The target is a biotin attachment protein from a Chloroflexota bacterium, possibly a single domain of it. The site lies mainly on the β-strands toward its C-terminus, with a few loop residues alongside.

Target sequence: MGMQDATIVRWLKNVGDEVLEGEDLVEIETAKVNEVIKAPVAGALTRLAVAEGQLVNVGALLAEIMEKS

Starting design, a 93-residue minibinder: SNNYEIIRRVYIMPDNPDITKAVEEALKKIVELIKKGDGDHIIEKEFTDKDGKKFKLIAVAEKEGNSFNVTIYIYEDGEDILTPTYIVRRVDQ

The predicted pose of the binder on its target:
């Protein structure tokens, strides 16, 4: 099974920010491409679980959002 | 009232949108079950991606105090490839 590494390039949001569904959260770099991970739901960003420069794999926790109804 | 908060965890997902869609659908369904009944819940689903690869999804909600721990297991050919977790909790007014 292919596990793919990514490096956290930069956070585009901070803890305490309100985000909308689809809003950019964090830029990551993989061996293939750079990509931007987007908020899956609207809510308040409550935790960043990884730091800029950190190497992570598929399945890694990046952030927590308290979802608004 | 029935106020619930979902601690939505954002994961590095496999590069497979069918897996992402299945996880989102399962989370939505198990949250609705939680809102209707105050017991543990299990959902099982099989799905196939656009390339014909077969997967199994098991979503489990386990009550712990005033919260539910939701675990979603994704298997490909019997191998556990991803296990995201979420917290769904009842909020006092």
């Amino acid at each position: 099974m292919g596990m793919q590494d990514a490096t956290i390039v930069r956070w585009l949001k901070n803890v305490g920010d309100e985000v909308l569904e689809g809003e950019d959260l964090v830029e990551i770099e993989t061996a293939k491409v750079n990509e931007v991970i987007k908020a899956p739901v609207a809510g308040a960003l409550t935790r960043l679980a990884v730091a800029e420069g950190q190497l992570v794999n598929v399945g890694a926790l990046l952030a927590e959002i308290m979802e608004k109804s | 009232s029935n106020n619930y908060e979902i601690i939505r965890r954002v994961y590095i997902m496999p590069d497979n949108p069918d897996i992402t869609k299945a996880v989102e659908e399962a989370l939505k369904k198990i949250v609705e079950l939680i809102k209707k009944g105050d017991g543990d819940h299990i959902i099982e689903k099989e799905f196939t991606d656009k390339d014909g690869k077969k997967f199994k999804l098991i979503a489990v909600a386990e009550k712990e105090g005033n919260s539910f721990n939701v675990t979603i297991y994704i298997y490909e050919d019997g191998e556990d490839i991803l296990t995201p977790t979420y917290i769904v909790r009842r909020v006092d007014q």

All structures here are models, and every effect on binding is predicted from them rather than measured. Mutations are always in the binder, and each mutant is built on and compared with the current lead, initially the starting design. In that design, the binder's first strand pairs backbone to backbone with the target between G59 and E67.

The Y11P/E76Y mutant scores far below the starting design. The binder's Y11 rests against target L61, while its E76 has no steady contact, and the mutant cannot be placed with confidence. Proline lacks a backbone NH and may distort the pairing strand, though its effect is not isolated.

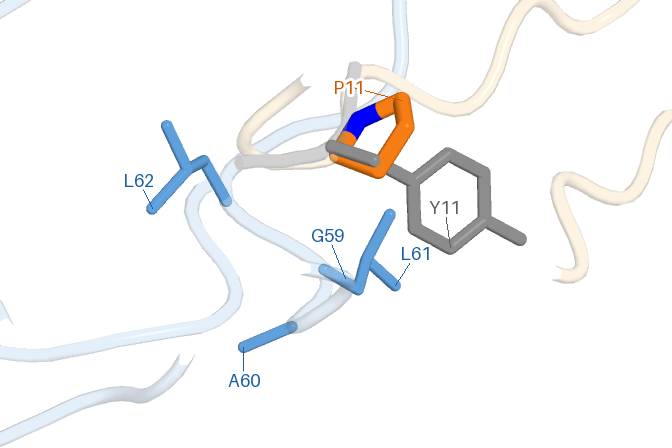
Y11P near target G59, A60, L61 and L62, with the old side chain gray, the new one orange and target residues blue. The close-ups each come from a single predicted structure, whose polar contacts are dashed; the text follows the consensus of the predictions, so the two can differ.

With I12L/D38E/N69P, predicted binding is improved. Binder L12 keeps the backbone hydrogen bonds to target G59 and A60 and the packing against V56, N57, V58 and L62, and it also reaches A6. Leucine branches farther from the backbone than isoleucine, which may suit this largely nonpolar patch. The other two mutations make no steady contact but could still contribute. This mutant becomes the current lead.

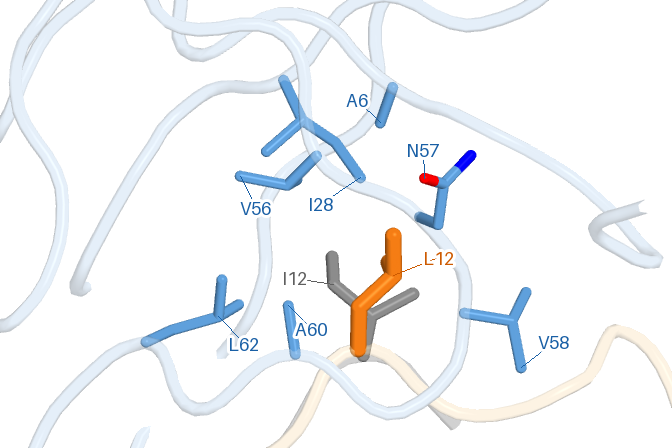
I12L among target A6, I28, V56, V58 and L62.

I7Y/R8L/R9Y/Y11S is predicted to weaken binding severely. In the lead, these binder positions cover target P40, V41, L61 and E64, with R9 forming a salt bridge to E64. No reliable binding mode emerges, plausibly because that charge pair and much of the packing change together.

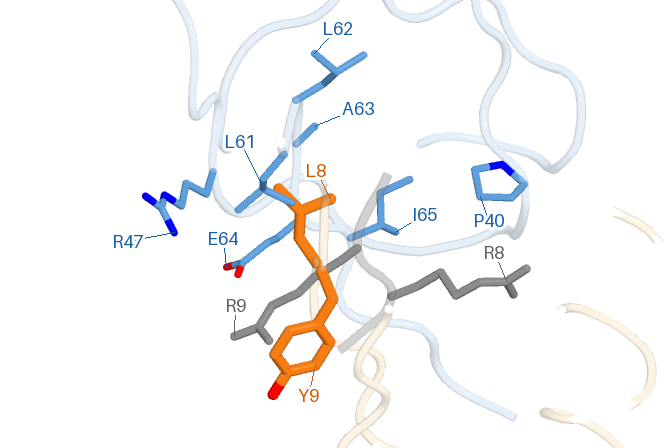
R8L and R9Y, laid onto the lead's pose, near target P40, L61, E64 and I65.

Y4L/I7L/R8K underperforms badly in silico. Binder L4 gains a backbone hydrogen bond to target S69, and L7 touches M66 as well as E64. Lysine at binder position 8 keeps target V41 and the backbone bond to I65, but loses P40. These modest shifts hardly explain so large a drop.

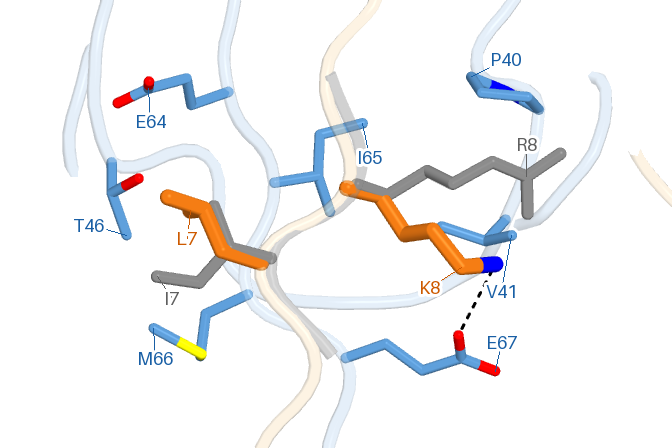
R8K and I7L beside target P40, V41, E64 and M66.

Y73T/I87T scores above the current lead and replaces it. Neither position has a steady contact with the target, before or after. Elsewhere, the binder's Y4 backbone and K35 gain hydrogen bonds to target S69. Threonine is comfortable in strands, and the mutations may act indirectly by adjusting how the binder's sheet sits.

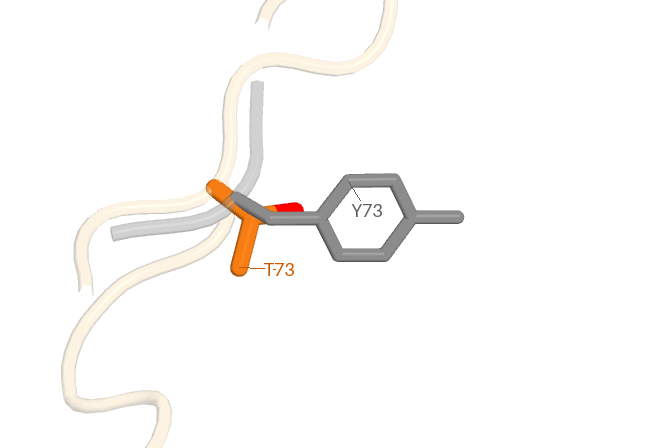
Y73T, with no target residue close enough to be drawn.

For I6V/Y11H/L12M/I81E, predicted binding is sharply reduced. Binder V6 retains the contacts with target E67, H11 adds a hydrogen bond to the G59 backbone and packing on A60, and M12 trades V56 for I28. E81 only grazes target M1. Farther along, the binder loses its Y4 and K35 bonds to target S69 and its I7 contact with M66. Loosening at that end may outweigh the gains, which include binder V10 touching target L25.

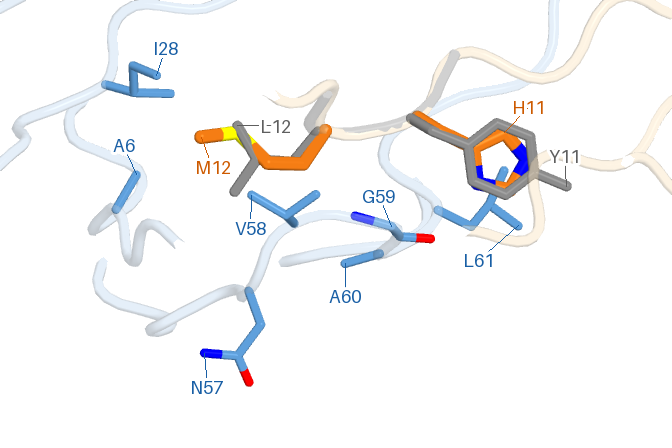
L12M and Y11H near target A6, I28, V58, G59 and L61.

R8M/G39S/D77G/T85N is predicted to strengthen binding. In the current lead, binder R8 touches target P40 and V41 and forms a salt bridge with E67. Methionine gives up P40 and E67 but keeps V41 and packs against I65, whose backbone bond is preserved. Binder I6 also gains contact with target S69. A flexible nonpolar chain may suit the V41/I65 surface, although the three mutations without steady contacts could share the credit. All four are carried forward.

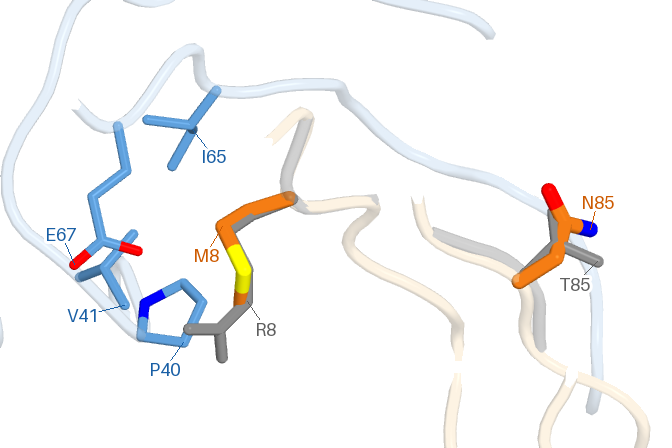
R8M and T85N, with target P40, V41, I65 and E67.

The I6E/L12V/D15L mutant scores well below the new lead. Its placement is uncertain, so only the old contacts offer clues. Binder I6 lies against target E67, where a glutamate could be repelled. Valine shortens the side chain facing the target's V56/V58/L62 patch, and D15L alters a binder loop residue that packs and hydrogen-bonds with target Q4.

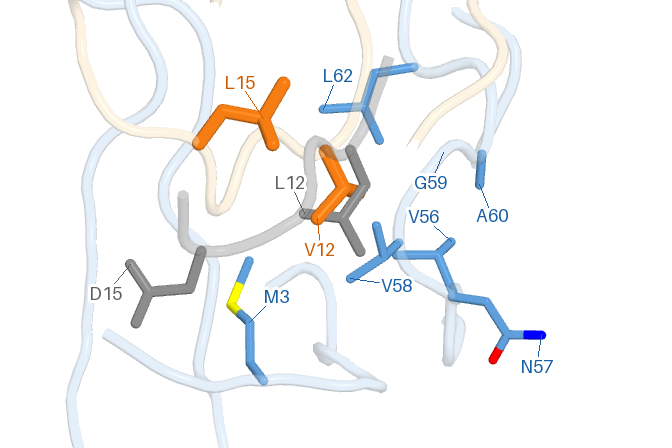
L12V and D15L near target M3, V56, V58 and L62.

Y4R/V10S greatly reduces predicted binding. In the lead, binder Y4 bonds to target S69 through its backbone, while V10 sits against P40 and A63 and pairs with L62 and A63. The mutant finds no dependable pose. A small polar serine is probably a poor substitute on this nonpolar surface, but Y4R may also matter.

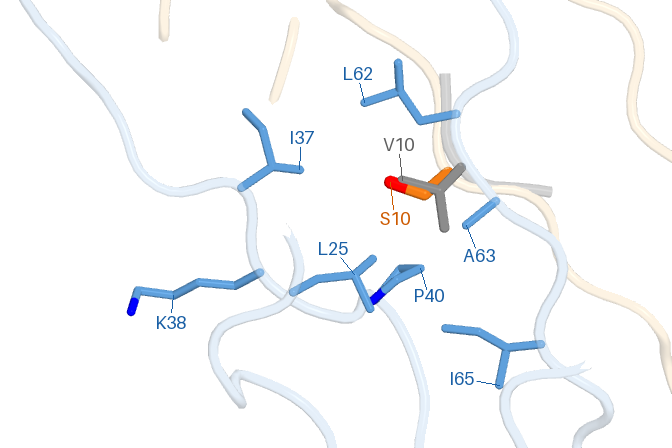
V10S facing target L25, P40, L62, A63 and I65.

E5L/I6L/L82K also underperforms in silico by a wide margin. Binder L5 still touches target M66 but cannot form the salt bridge that E5 makes with K68. L6 keeps target E67 and loses S69, and K82 loses a marginal contact with G59. The binder's I7 and M8 come off target M66 and I65, respectively, and its D15 approaches the like-charged target E35. Together these changes seem to outweigh a new salt bridge from binder K28 to target E21 and new packing of binder Y11 on target G59.

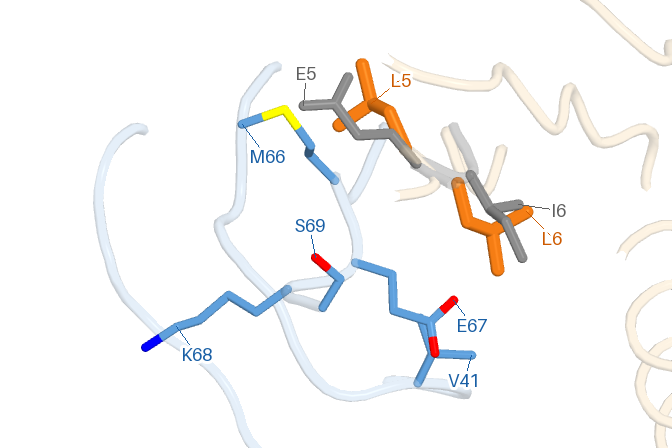
I6L and E5L alongside target M66, E67, K68 and S69.

With Y4D/E5P/P14S/K35E, predicted binding is steeply reduced. The mutations affect the binder's links to target S69 (Y4 and K35), M66 and K68 (E5), and V58 (P14). Disturbing both ends of the interface, with a proline inside the strand, may be why no trustworthy pose is found.

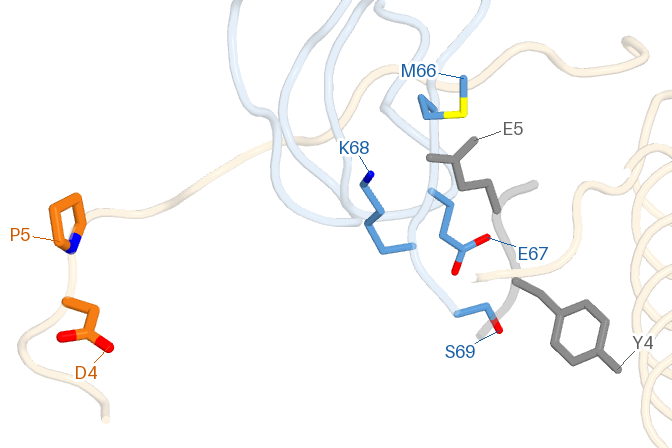
E5P and Y4D, laid onto the lead's pose, near target M66, E67, K68 and S69.

N3M/R9Y/P14L/K35V scores far below the current lead. Binder N3 only brushes target S69, but the others have firmer roles. Tyrosine cannot replace R9's salt bridge to target E64, valine cannot offer K35's hydrogen bond to S69, and leucine removes the rigid P14 ring beside V58. Any of these might underlie the mutant's unresolved binding mode.

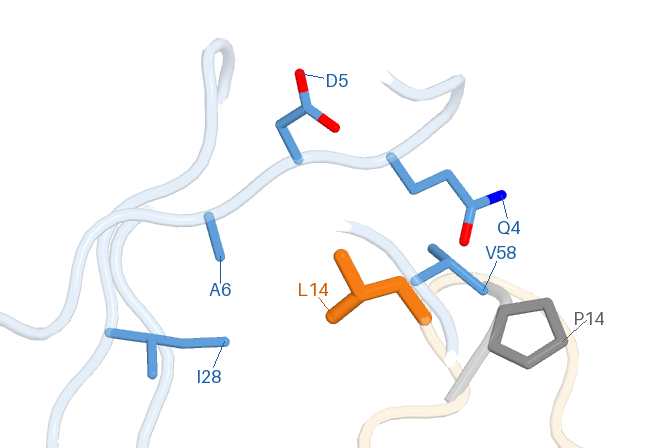
P14L, laid onto the lead's pose, near target Q4, A6, I28 and V58.

V10A/L12I/K35H is predicted to weaken binding substantially. Alanine offers target P40 and A63 less surface than valine, and histidine changes the binder's hydrogen-bonding partner for target S69. No convincing pose results. The starting design binds in the model with isoleucine at position 12, so that reversion is unlikely to be the whole cause.

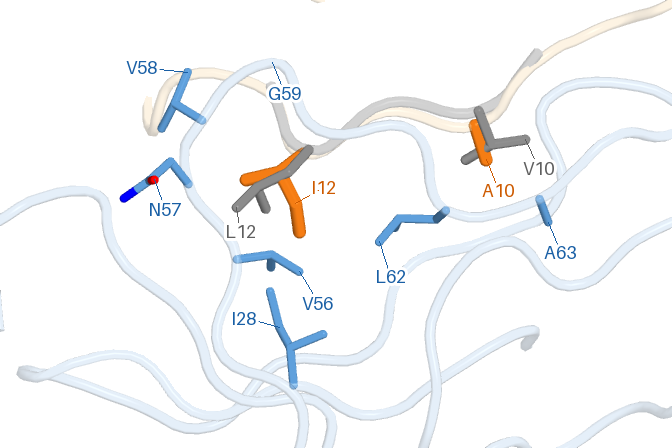
L12I and V10A near target V56, V58, L62 and A63.

For L12V/L82I, predicted binding is essentially unchanged, and the current lead stays. Binder V12 loses target A6 and V56 but keeps N57, V58, L62 and the backbone bonds to G59 and A60. I82 packs against target G59, which L82 hardly touches, and may compensate. This suggests that L12V alone does not account for the large drop with I6E/L12V/D15L.

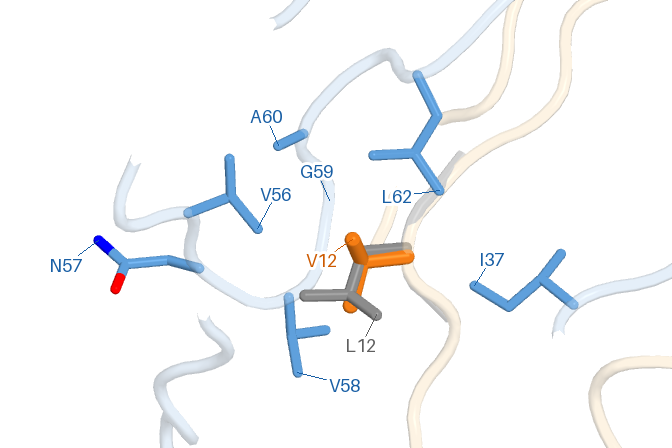
L12V beside target V56, N57, V58 and L62.

The I6H/V10Y/L12Y mutant markedly underperforms in silico. All three binder positions pair with the target backbone and pack aliphatic side chains against its surface. Bulky rings may crowd the target around E67, A63 and V58 and hold the strands apart, though the pose is too uncertain to show this.

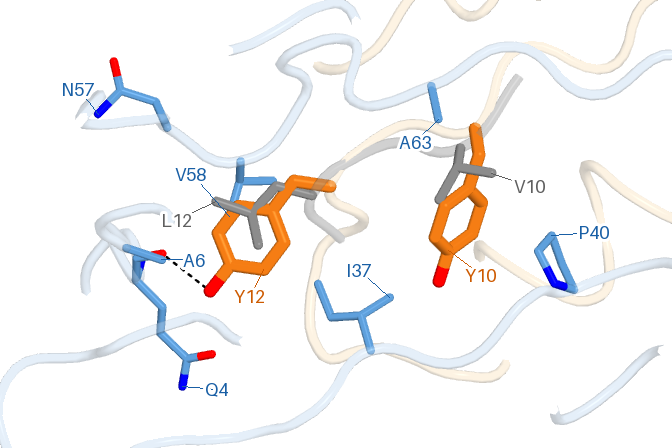
L12Y and V10Y near target A6, I37, P40, V58 and A63.

I7H/V10W/Y11K scores a long way below the current lead. The binder adopts a different pose: W10 leaves target P40 and A63 for the patch normally held by binder L12, and takes over the backbone bonds to G59 and A60. Binder H7 exchanges target M66 for L61 while keeping E64, and K11 merely skims V58. The strand appears to slip by two residues, perhaps because tryptophan does not fit the valine's place. Its broad new contacts evidently do not make up for the rearrangement.

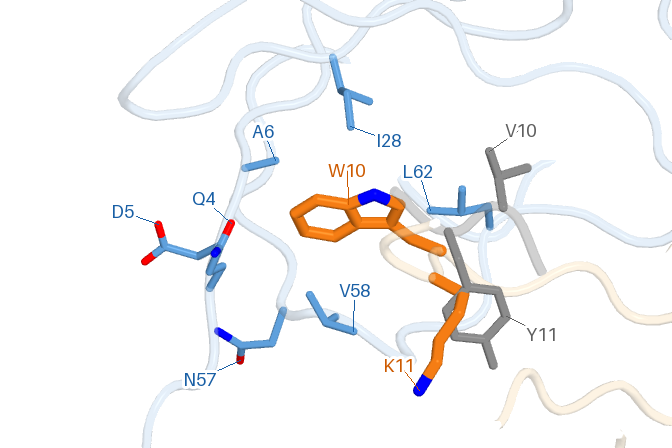
V10W and Y11K, with the old binder laid onto the new pose, near target Q4, A6, I28, V58 and L62.

With Y4S/E5P/I7V/D15R, predicted binding is heavily reduced. In the lead, these binder positions contact target S69, M66, K68, E64 and Q4, and the mutant has no well-defined pose. E5P again removes the partner for target K68 and puts proline in the strand, but the other mutations cannot be excluded as causes.

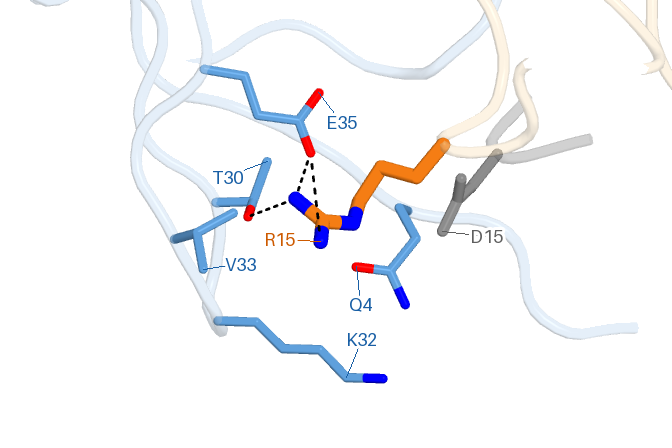
D15R near target Q4, T30, K32 and E35.

The best design overall is the lead established by R8M/G39S/D77G/T85N, which also carries I12L, D38E, N69P, Y73T and I87T. It scores far above the starting design, and its interface is modelled with confidence.

Final design: SNNYEIIMRVYLMPDNPDITKAVEEALKKIVELIKKGESDHIIEKEFTDKDGKKFKLIAVAEKEGNSFPVTITIYEGGEDILTPNYTVRRVDQ

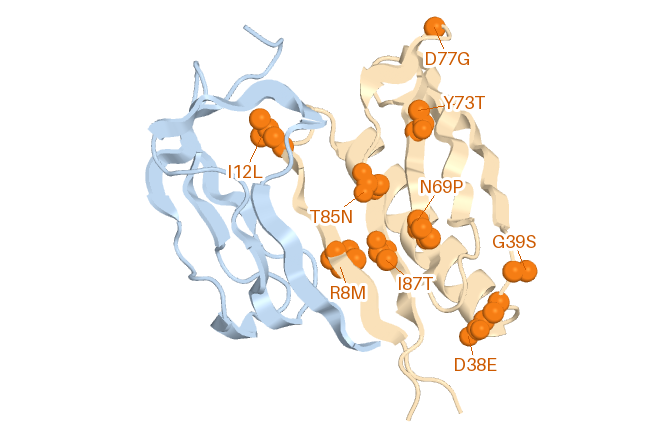
The final complex, with the target pale blue, the binder pale orange and side chains that differ from the start shown as orange spheres.

The predictions favor a binder strand that pairs along the target from G59 to S69, through the backbones of binder positions 4, 6, 8, 10 and 12. Its central side chains are best kept nonpolar and moderate in size: I6 against target E67 and S69, M8 against V41 and I65, V10 against P40 and A63, and L12 in the A6/V56/V58/L62 patch. Valine is tolerated at binder position 12, at least alongside L82I.

On the strand's other face, the favored design pairs binder E5 with target K68 and R9 with E64, while I7 covers E64 and M66 and Y11 covers L61. At the ends, binder P14 meets target V58, D15 meets Q4, and K35 hydrogen-bonds to S69.

Because the mutations come in groups, the cautions are inferences. The predictions argue against proline within the pairing strand, tiny or aromatic residues at binder position 10, an acid facing target E67, and removing the charged partners of target E64 and K68.